# Interface substitutions in a minibinder against a Bacteroidota ATP/GTP-binding protein

The target was an ATP/GTP-binding protein from Bacteroidota.

Target sequence: MKTLKKLIIILLIGITTQAQAQHTLTKIWESDTTLAVPESVLLSASGMYVSLVDGQAWDADGKGGIAKIDRDGKIINANWVSGLHAPKGMGLWKNRLYVADITEVVVIDTLNGNIDSRIPITGAKGLNDITVDAKGVIYVSDSELGIVTKIKNGKPSTYLKGHVGANGLKAIGDNLYMVSDGGVLKIGANKKITRIGSIPKKGSDGLEPIGDREFLFTIYSGQIFYLNARGDNQLLLDTEAKKIYSADIAYDPASHMVYVPTLFGNSVVAYRLD

Starting binder sequence: MTEEEEIDERMLRYFIGQARRYARIKGWGPEALDPDSPEFEEIMEYIKELAPAAYEYIMRLVEEARRRR

Predicted starting complex, target first:
């Protein structure tokens, strides 16, 4: 009788402790507020690149650019690249930085900050995020058209369509992961689509792996969610009432640091994921 | 200008671009962004779904402008 009751209590405690994985985000720093409407961040070996919209979301106004900051949020060069329009997602392949800029992908030499070329994406309406796979193939989302374009050897082609709100992309192995209005999706090499999580609010934007089948994703208006391997969401942060937007996210697994551009706050915020 | 007003102004500039884009997709000219146009209500419903804070700020400015007539 006593032994069975102890076993039941231990079993119930074990079941309840296994039912939930929890994380927290602790703010560590915020950069100076001199980054003009930052939309995306991309980690590099020595720091990060920050895309600057500096104006209207989708107009070819020439005010956009790329800044460089270090991992402590010190601004290295706020005007490293200029003359872009409304740059958003970025991807890195060797010494080339690829930037989604409304209707084209801009190719920048990382050694000197020069624009080497521009790859027009025919019919594009709102190029948003970029990921680069292990073979150097580029994927770029168009959130308005619900299209993902694949660029291989400089040649664009349609990879996916019918995914309204397509935004955050991440290539992992032979798979592509994406947030869209239809959920968090896994796309296999054979283009089989599996929904691995729900999107609790429209406006999904950034997507970052943090473990095996585990992700952070953002809702650009200020929510950051953890998605566990079972497909359950946990709200980690909500800054919407403070008008602190979260249009993208970057994660460093070595330091457990999370970097978020604040859009209208003109800054990048760093959190520690625990 | 206060820090909060600067944030609101950047937000306004950003989402005006989104409103203009919606109008272009619908085949409407720039007059569709006039608050008195019949198209304006549909544009603002689009903005409200996309960015409620931007919608509220824009509508506050529209109401203030209407009171000054």
């Amino acid at each position: 009788m006593k032994t069975l009751k102890k076993l039941i209590i231990i079993l119930l405690i074990g079941i309840t402790t296994q039912a939930q994985a929890q994380h927290t985000l602790t703010k560590i720093w915020e950069s100076d507020t001199t980054l003009a409407v930052p939309e995306s961040v991309l980690l590099s070996a020595s720091g990060m690149y920050v895309s600057l919209v500096d104006g209207q979301a989708w107009d070819a106004d020439g005010k956009g650019g790329i800044a460089k900051i270090d991992r402590d949020g010190k601004i290295i060069n706020a005007n490293w690249v200029s003359g872009l329009h409304a740059p958003k997602g970025m991807g890195l392949w060797k010494n080339r930085l690829y930037v989604a800029d409304i209707t084209e992908v801009v190719v920048i030499d990382t050694l000197n900050g020069n624009i080497d070329s521009r790859i027009p994406i025919t019919g594009a309406k709102g190029l948003n995020d970029i990921t680069v796979d292990a073979k150097g193939v580029i994927y770029v989302s168009d959130s308005e058209l619900g299209i993902v374009t694949k660029i291989k050897n400089g040649k664009p082609s349609t990879y996916l369509k019918g995914h309204v709100g397509a935004n955050g992309l991440k290539a992992i192995g032979d798979n592509l992961y994406m947030v869209s209005d239809g959920g968090v999706l896994k796309i296999g090499a054979n283009k089989k689509i599996t929904r691995i999580g729900s999107i609790p609010k429209k406006g999904s934007d950034g997507l970052e792996p943090i473990g095996d089948r585990e992700f952070l994703f953002t809702i650009y208006s200020g929510q950051i969610f953890y998605l566990n391997a079972r497909g359950d969401n946990q709200l980690l942060l909500d800054t919407e009432a403070k008008k602190i937007y979260s249009a993208d996210i970057a994660y460093d697994p070595a330091s457990h640091m999370v970097y978020v551009p604040t859009l209208f706050g003109n800054s990048v915020v760093a959190y520690r994921l625990d | 200008m206060t820090e909060e007003e600067e944030i609101d102004e950047r937000m306004l500039r950003y989402f005006i671009g989104q409103a203009r884009r919606y109008a272009r997709i619908k085949g409407w000219g720039p007059e569709a962004l006039d608050p008195d146009s019949p198209e304006f209500e549909e544009i603002m419903e689009y903005i409200k779904e996309l960015a409620p804070a931007a919608y509220e700020y824009i509508m506050r400015l529209v109401e203030e402008a209407r009171r000054r007539r």

All structures and binding outcomes described here were predicted from models of the interface rather than measured.

## Helix 1 and the target loops

Compared with the starting design, Y14W+L50V+A53V was predicted to reduce affinity. Binder Y14 had rested against target V37, V53, A57 and F264, and binder L50 against target Y220. The larger indole may have fitted poorly, but the variant could not be placed reliably.

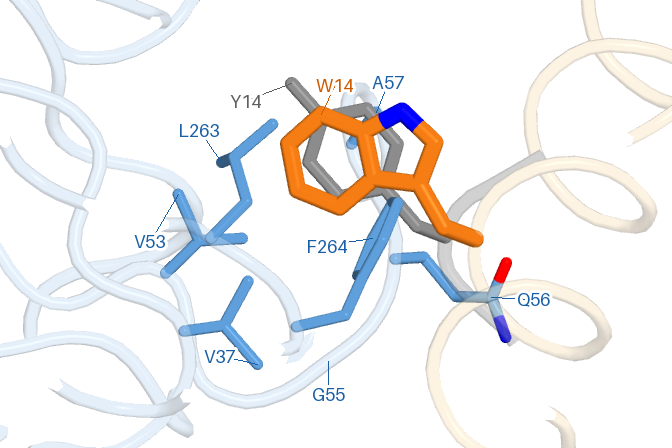
Y14W near target V37, V53, A57 and F264, with the old side chain gray, the new one orange and target residues blue. Here and below, any dashes link polar atoms that lie close in one sampled model; a bond that most other predictions lack is treated as absent in the text.

For D8P+E49D, predicted affinity declined. Binder D8 had formed a salt bridge with target K243, whereas E49 only grazed target K202. No dependable complex emerged, plausibly because proline, lacking an amide hydrogen, disturbed helix 1.

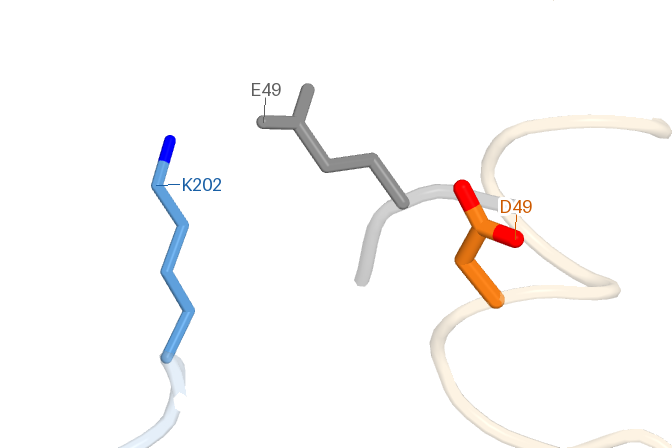
E49D beside target K202.

Applied to the starting design, M11L+R20Y+I25R strongly disfavored modelled binding. Binder M11 had contacted target F264, and R20 had bonded to target Q56 and D59. Tyrosine could not retain the salt bridge to target D59, although the uncertain binding geometry left the cause unresolved.

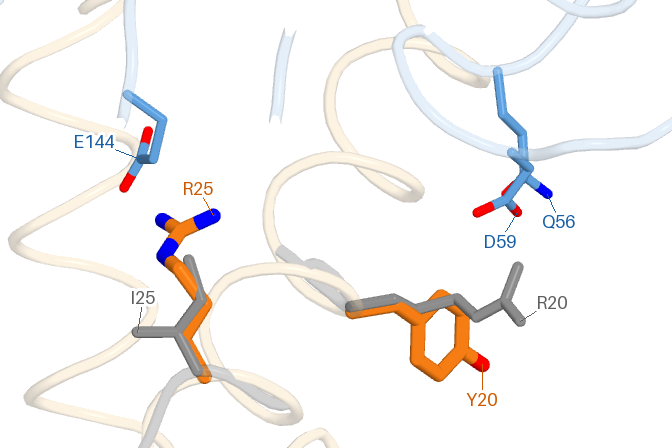
R20Y+I25R superimposed on the earlier pose, near target Q56, D59 and E144.

The I7R+R21M variant was predicted to associate far more readily than the starting design and became the current lead. Binder R7 hydrogen-bonded to the backbone of target K243 while retaining contact with target F264. At binder position 21, methionine gave up bonds to target K125 and E144 but still lay against target W58 and E144. A nonpolar side chain may have suited the neighboring indole, though neither substitution was tested alone.

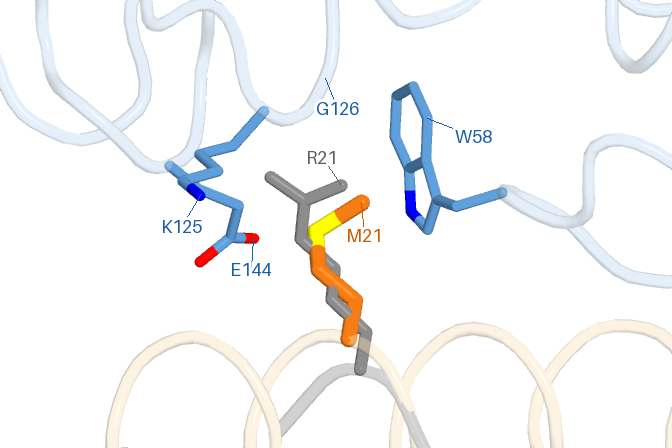
R21M among target W58, K125 and E144.

With E3R+Y14Q+M21R, predicted binding fell far below that of the current lead. No reliable pose was obtained. Glutamine removed the binder ring that had met target V37, V53, L263 and F264, so lost hydrophobic packing was a plausible cause, alongside the reversal at position 21.

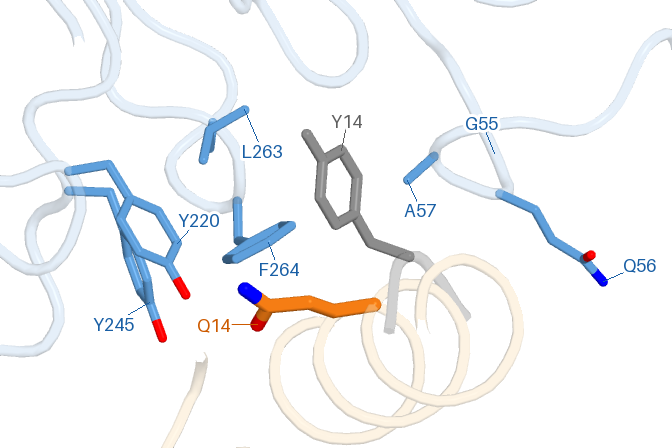
Y14Q superimposed on the earlier pose, near target A57, L263 and F264.

## Polar contacts along helix 1

Relative to the current lead, D8N+R20K was predicted to enhance affinity, and both substitutions were carried forward. Binder position 8 lost its salt bridge to target K243, while K20 preserved the hydrogen bond to target Q56. The benefit may have been indirect, since binder I16 now reached target Q56, and binder Q18 gained contact with target A57 and a hydrogen bond to target Y220.

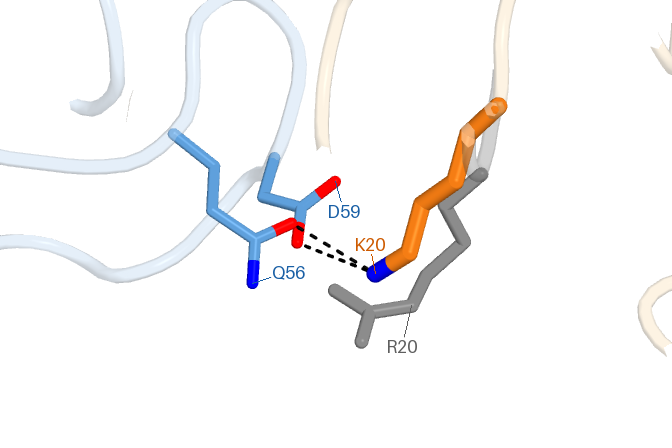
R20K beside target Q56 and D59.

For R7L+R13E+R24M, computed affinity declined sharply. Binder L7 lacked the hydrogen bond to the target K243 backbone, and M24 lost the salt bridge to target E144. A new salt bridge between binder E13 and target K63 apparently did not compensate, but the loss could not be assigned to one substitution.

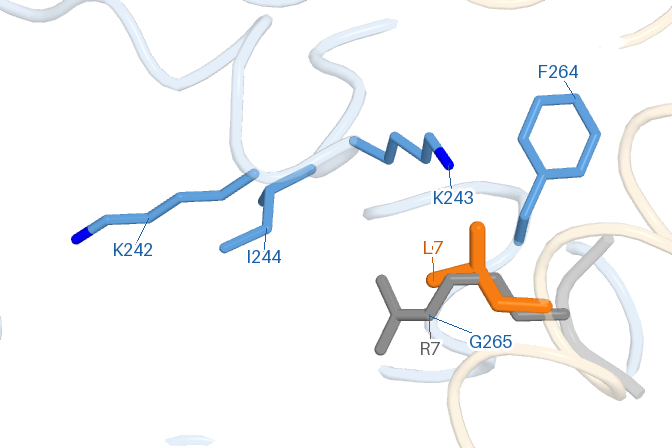
R7L near target K243 and F264.

Introduced into the current lead, R7I+L12Y+Q18E favored predicted binding, and this variant took its place. Binder I7 lay against target K243 and F264, suggesting that the arginine's hydrogen bond was dispensable. Binder E18 kept the hydrogen bonds to target W58 and Y220, perhaps strengthening them as a charged acceptor. Binder Y12 made no persistent contact, while the L50 backbone gained a hydrogen bond to target S221.

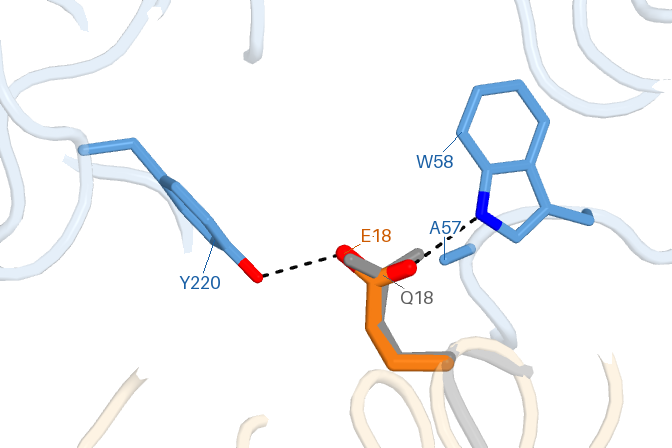
Q18E among target A57, W58 and Y220.

## The surfaces around target Y220 and E144

The M21R+L50M variant was expected to associate less readily than the current lead. Binder R21 touched target W58 and E144 without forming a salt bridge, and M50 reached target Y220 but lost the backbone bond to target S221. Binder E18 also lost its hydrogen bond to target Y220, and these losses may have outweighed a new salt bridge between binder E49 and target K202.

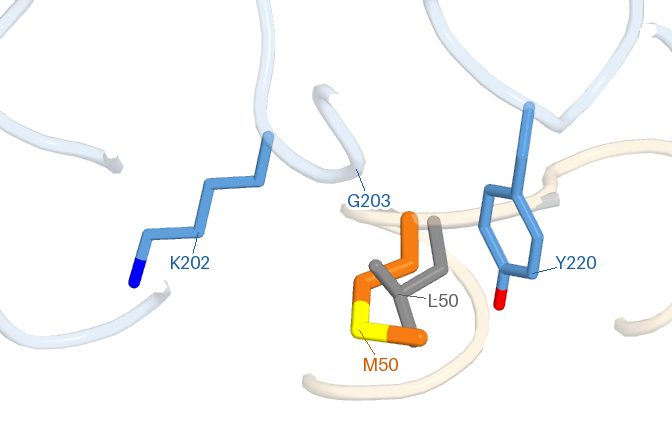
L50M beside target K202, G203 and Y220.

R10E+F15V+I25V shifted predicted binding downward. Binder E10 still bonded to target N266 but no longer to the target F264 backbone. Binder F15 had nestled among target Y220, Y245 and F264, and valine, which scarcely reached this aromatic patch, was probably too small. Binder V25 kept its contact with target E144.

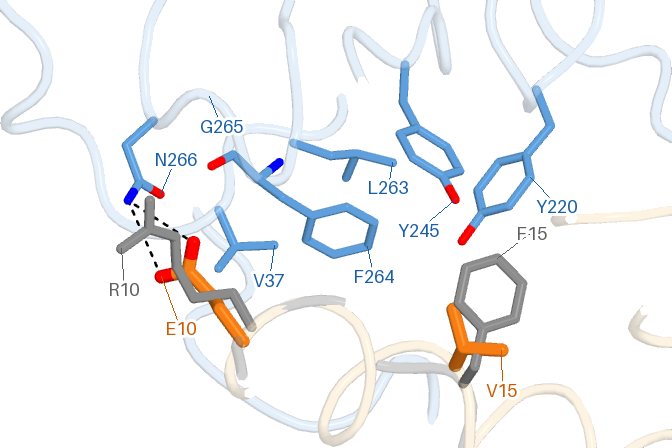
R10E+F15V near target Y220, Y245, F264 and N266.

Compared with the current lead, M21R+R24E+L50F was predicted to reduce affinity. Binder R21 gained a salt bridge to target E144, but position 24 lost its own, as expected for like charges. Binder F50 spread across target K202, G203 and Y220 without the backbone bond to target S221, and this broader contact apparently could not offset the losses.

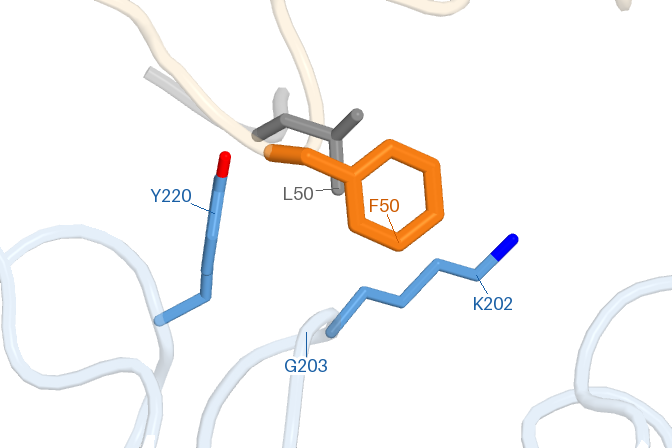
L50F beside target K202, G203 and Y220.

## The region around target K243 and F264

For I7Y+P52Y+A54Y, modelled affinity declined steeply. Binder Y7 hydrogen-bonded to the target K243 backbone, but binder E4 and N8 lost their bonds to that lysine, possibly displaced by the ring. Neither new tyrosine in helix 3 engaged the target steadily, whereas binder P52 had contacted target E240.

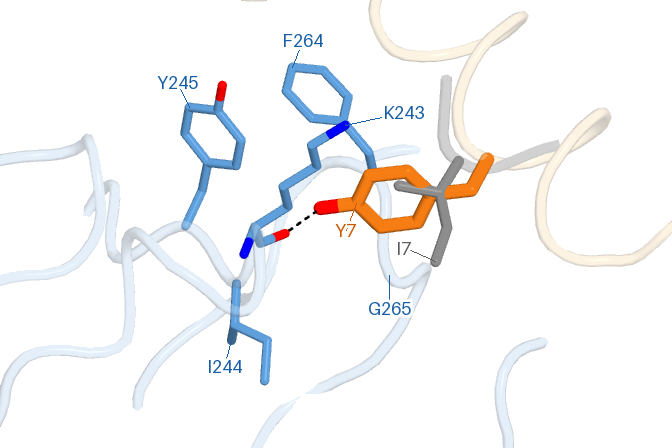
I7Y near target K243, F264 and G265.

Applied to the current lead, R10Y+E18W+A53E strongly disfavored predicted binding. Binder Y10 lost the hydrogen bonds to target F264 and N266, and W18 lost those to target W58 and Y220. Both rings still made contact, suggesting that bulk was a poor replacement for directional polar bonds, even with a new salt bridge from binder E53 to target K243.

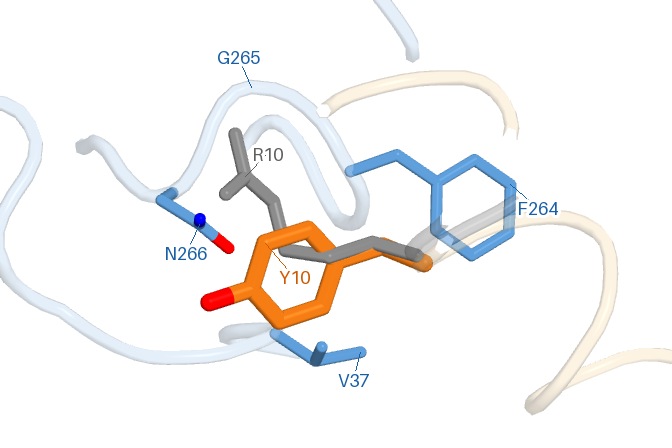
R10Y among target V37, F264 and N266.

The E4D+P52N variant was predicted to associate about as readily as the current lead, which was retained. The shorter binder D4 preserved the salt bridge to target K243, and N52 replaced packing against target E240 with a backbone hydrogen bond. Keeping both partners probably explained the tolerance.

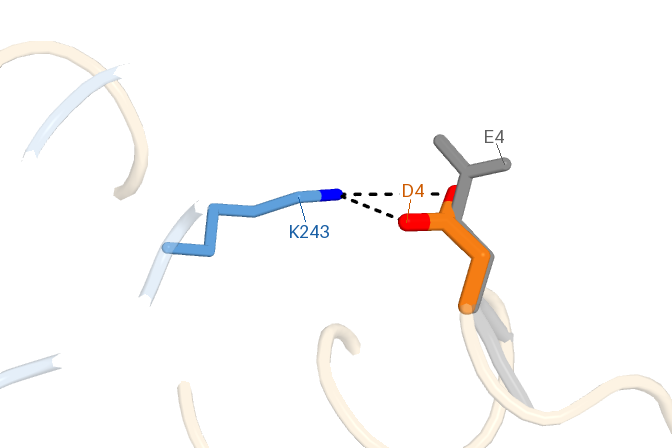
E4D beside target K243.

With N8D+Y14L+I16L, predicted binding moved sharply downward. Binder N8 had bonded to target K243 and I16 had touched target Q56, but the new contacts could not be established with confidence. Leucine at position 14, though hydrophobic, may have lacked the reach and flat face of tyrosine.

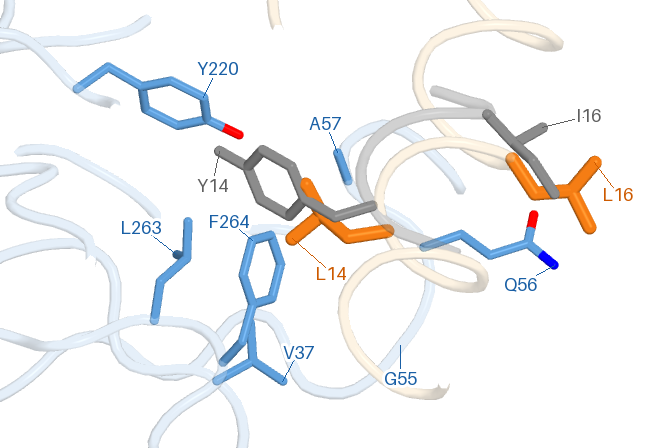
Y14L+I16L near target V37, Q56, A57 and F264.

Relative to the current lead, E4W+R10P+Y14S was predicted to reduce affinity greatly. The substitutions removed the charge paired with target K243, placed proline within helix 1 and stripped away the ring at position 14. Any of these could have contributed, and the modelled pose was too uncertain to separate them.

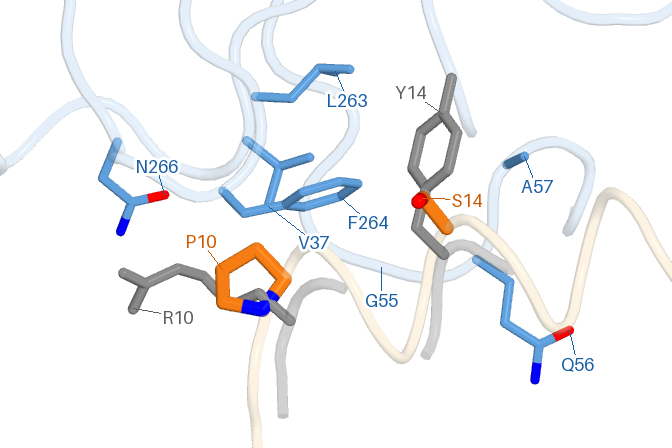
R10P+Y14S superimposed on the earlier pose, near target V37, A57, F264 and N266.

## The interface as a whole

The best design carried D8N+L12Y+Q18E+R20K+R21M, with position 7 returned to isoleucine, and was predicted to bind far better than the start.

Final binder sequence: MTEEEEINERMYRYFIGEAKMYARIKGWGPEALDPDSPEFEEIMEYIKELAPAAYEYIMRLVEEARRRR

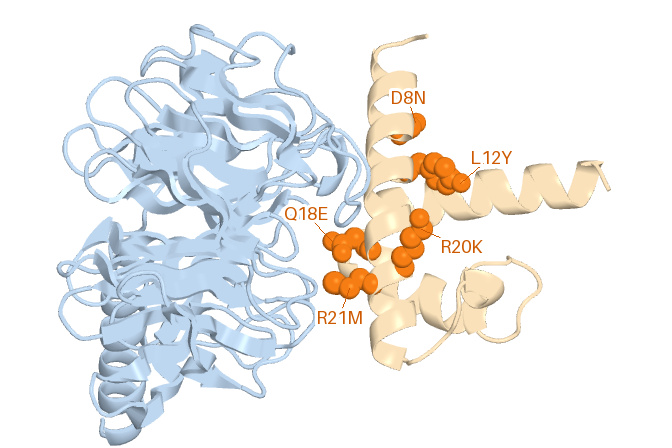
The final complex, with the target pale blue, the binder pale orange and side chains that differ from the start as orange spheres.

The predictions favored a binder whose first helix presented a hydrophobic face, with I7, M11, Y14 and F15 gathered around target F264. Tyrosine appeared especially important at position 14, since every variant replacing it lacked a reliable pose, while phenylalanine at 15 reached target Y220 and Y245. Beside target W58, designs with methionine at binder position 21 consistently outranked their arginine counterparts.

Around this face, the models favored an acid at binder position 4 for target K243, arginine at 10 for target F264 and N266, a hydrogen-bond acceptor such as glutamate at 18 for target W58 and Y220, a donor such as lysine at 20 for target Q56, and a positive charge at 24 for target E144. They disfavored variants with proline inside helix 1, aromatic rings at 7, 10 or 18, or replacements for L50. Because every variant combined substitutions, these preferences for individual positions remained inferences.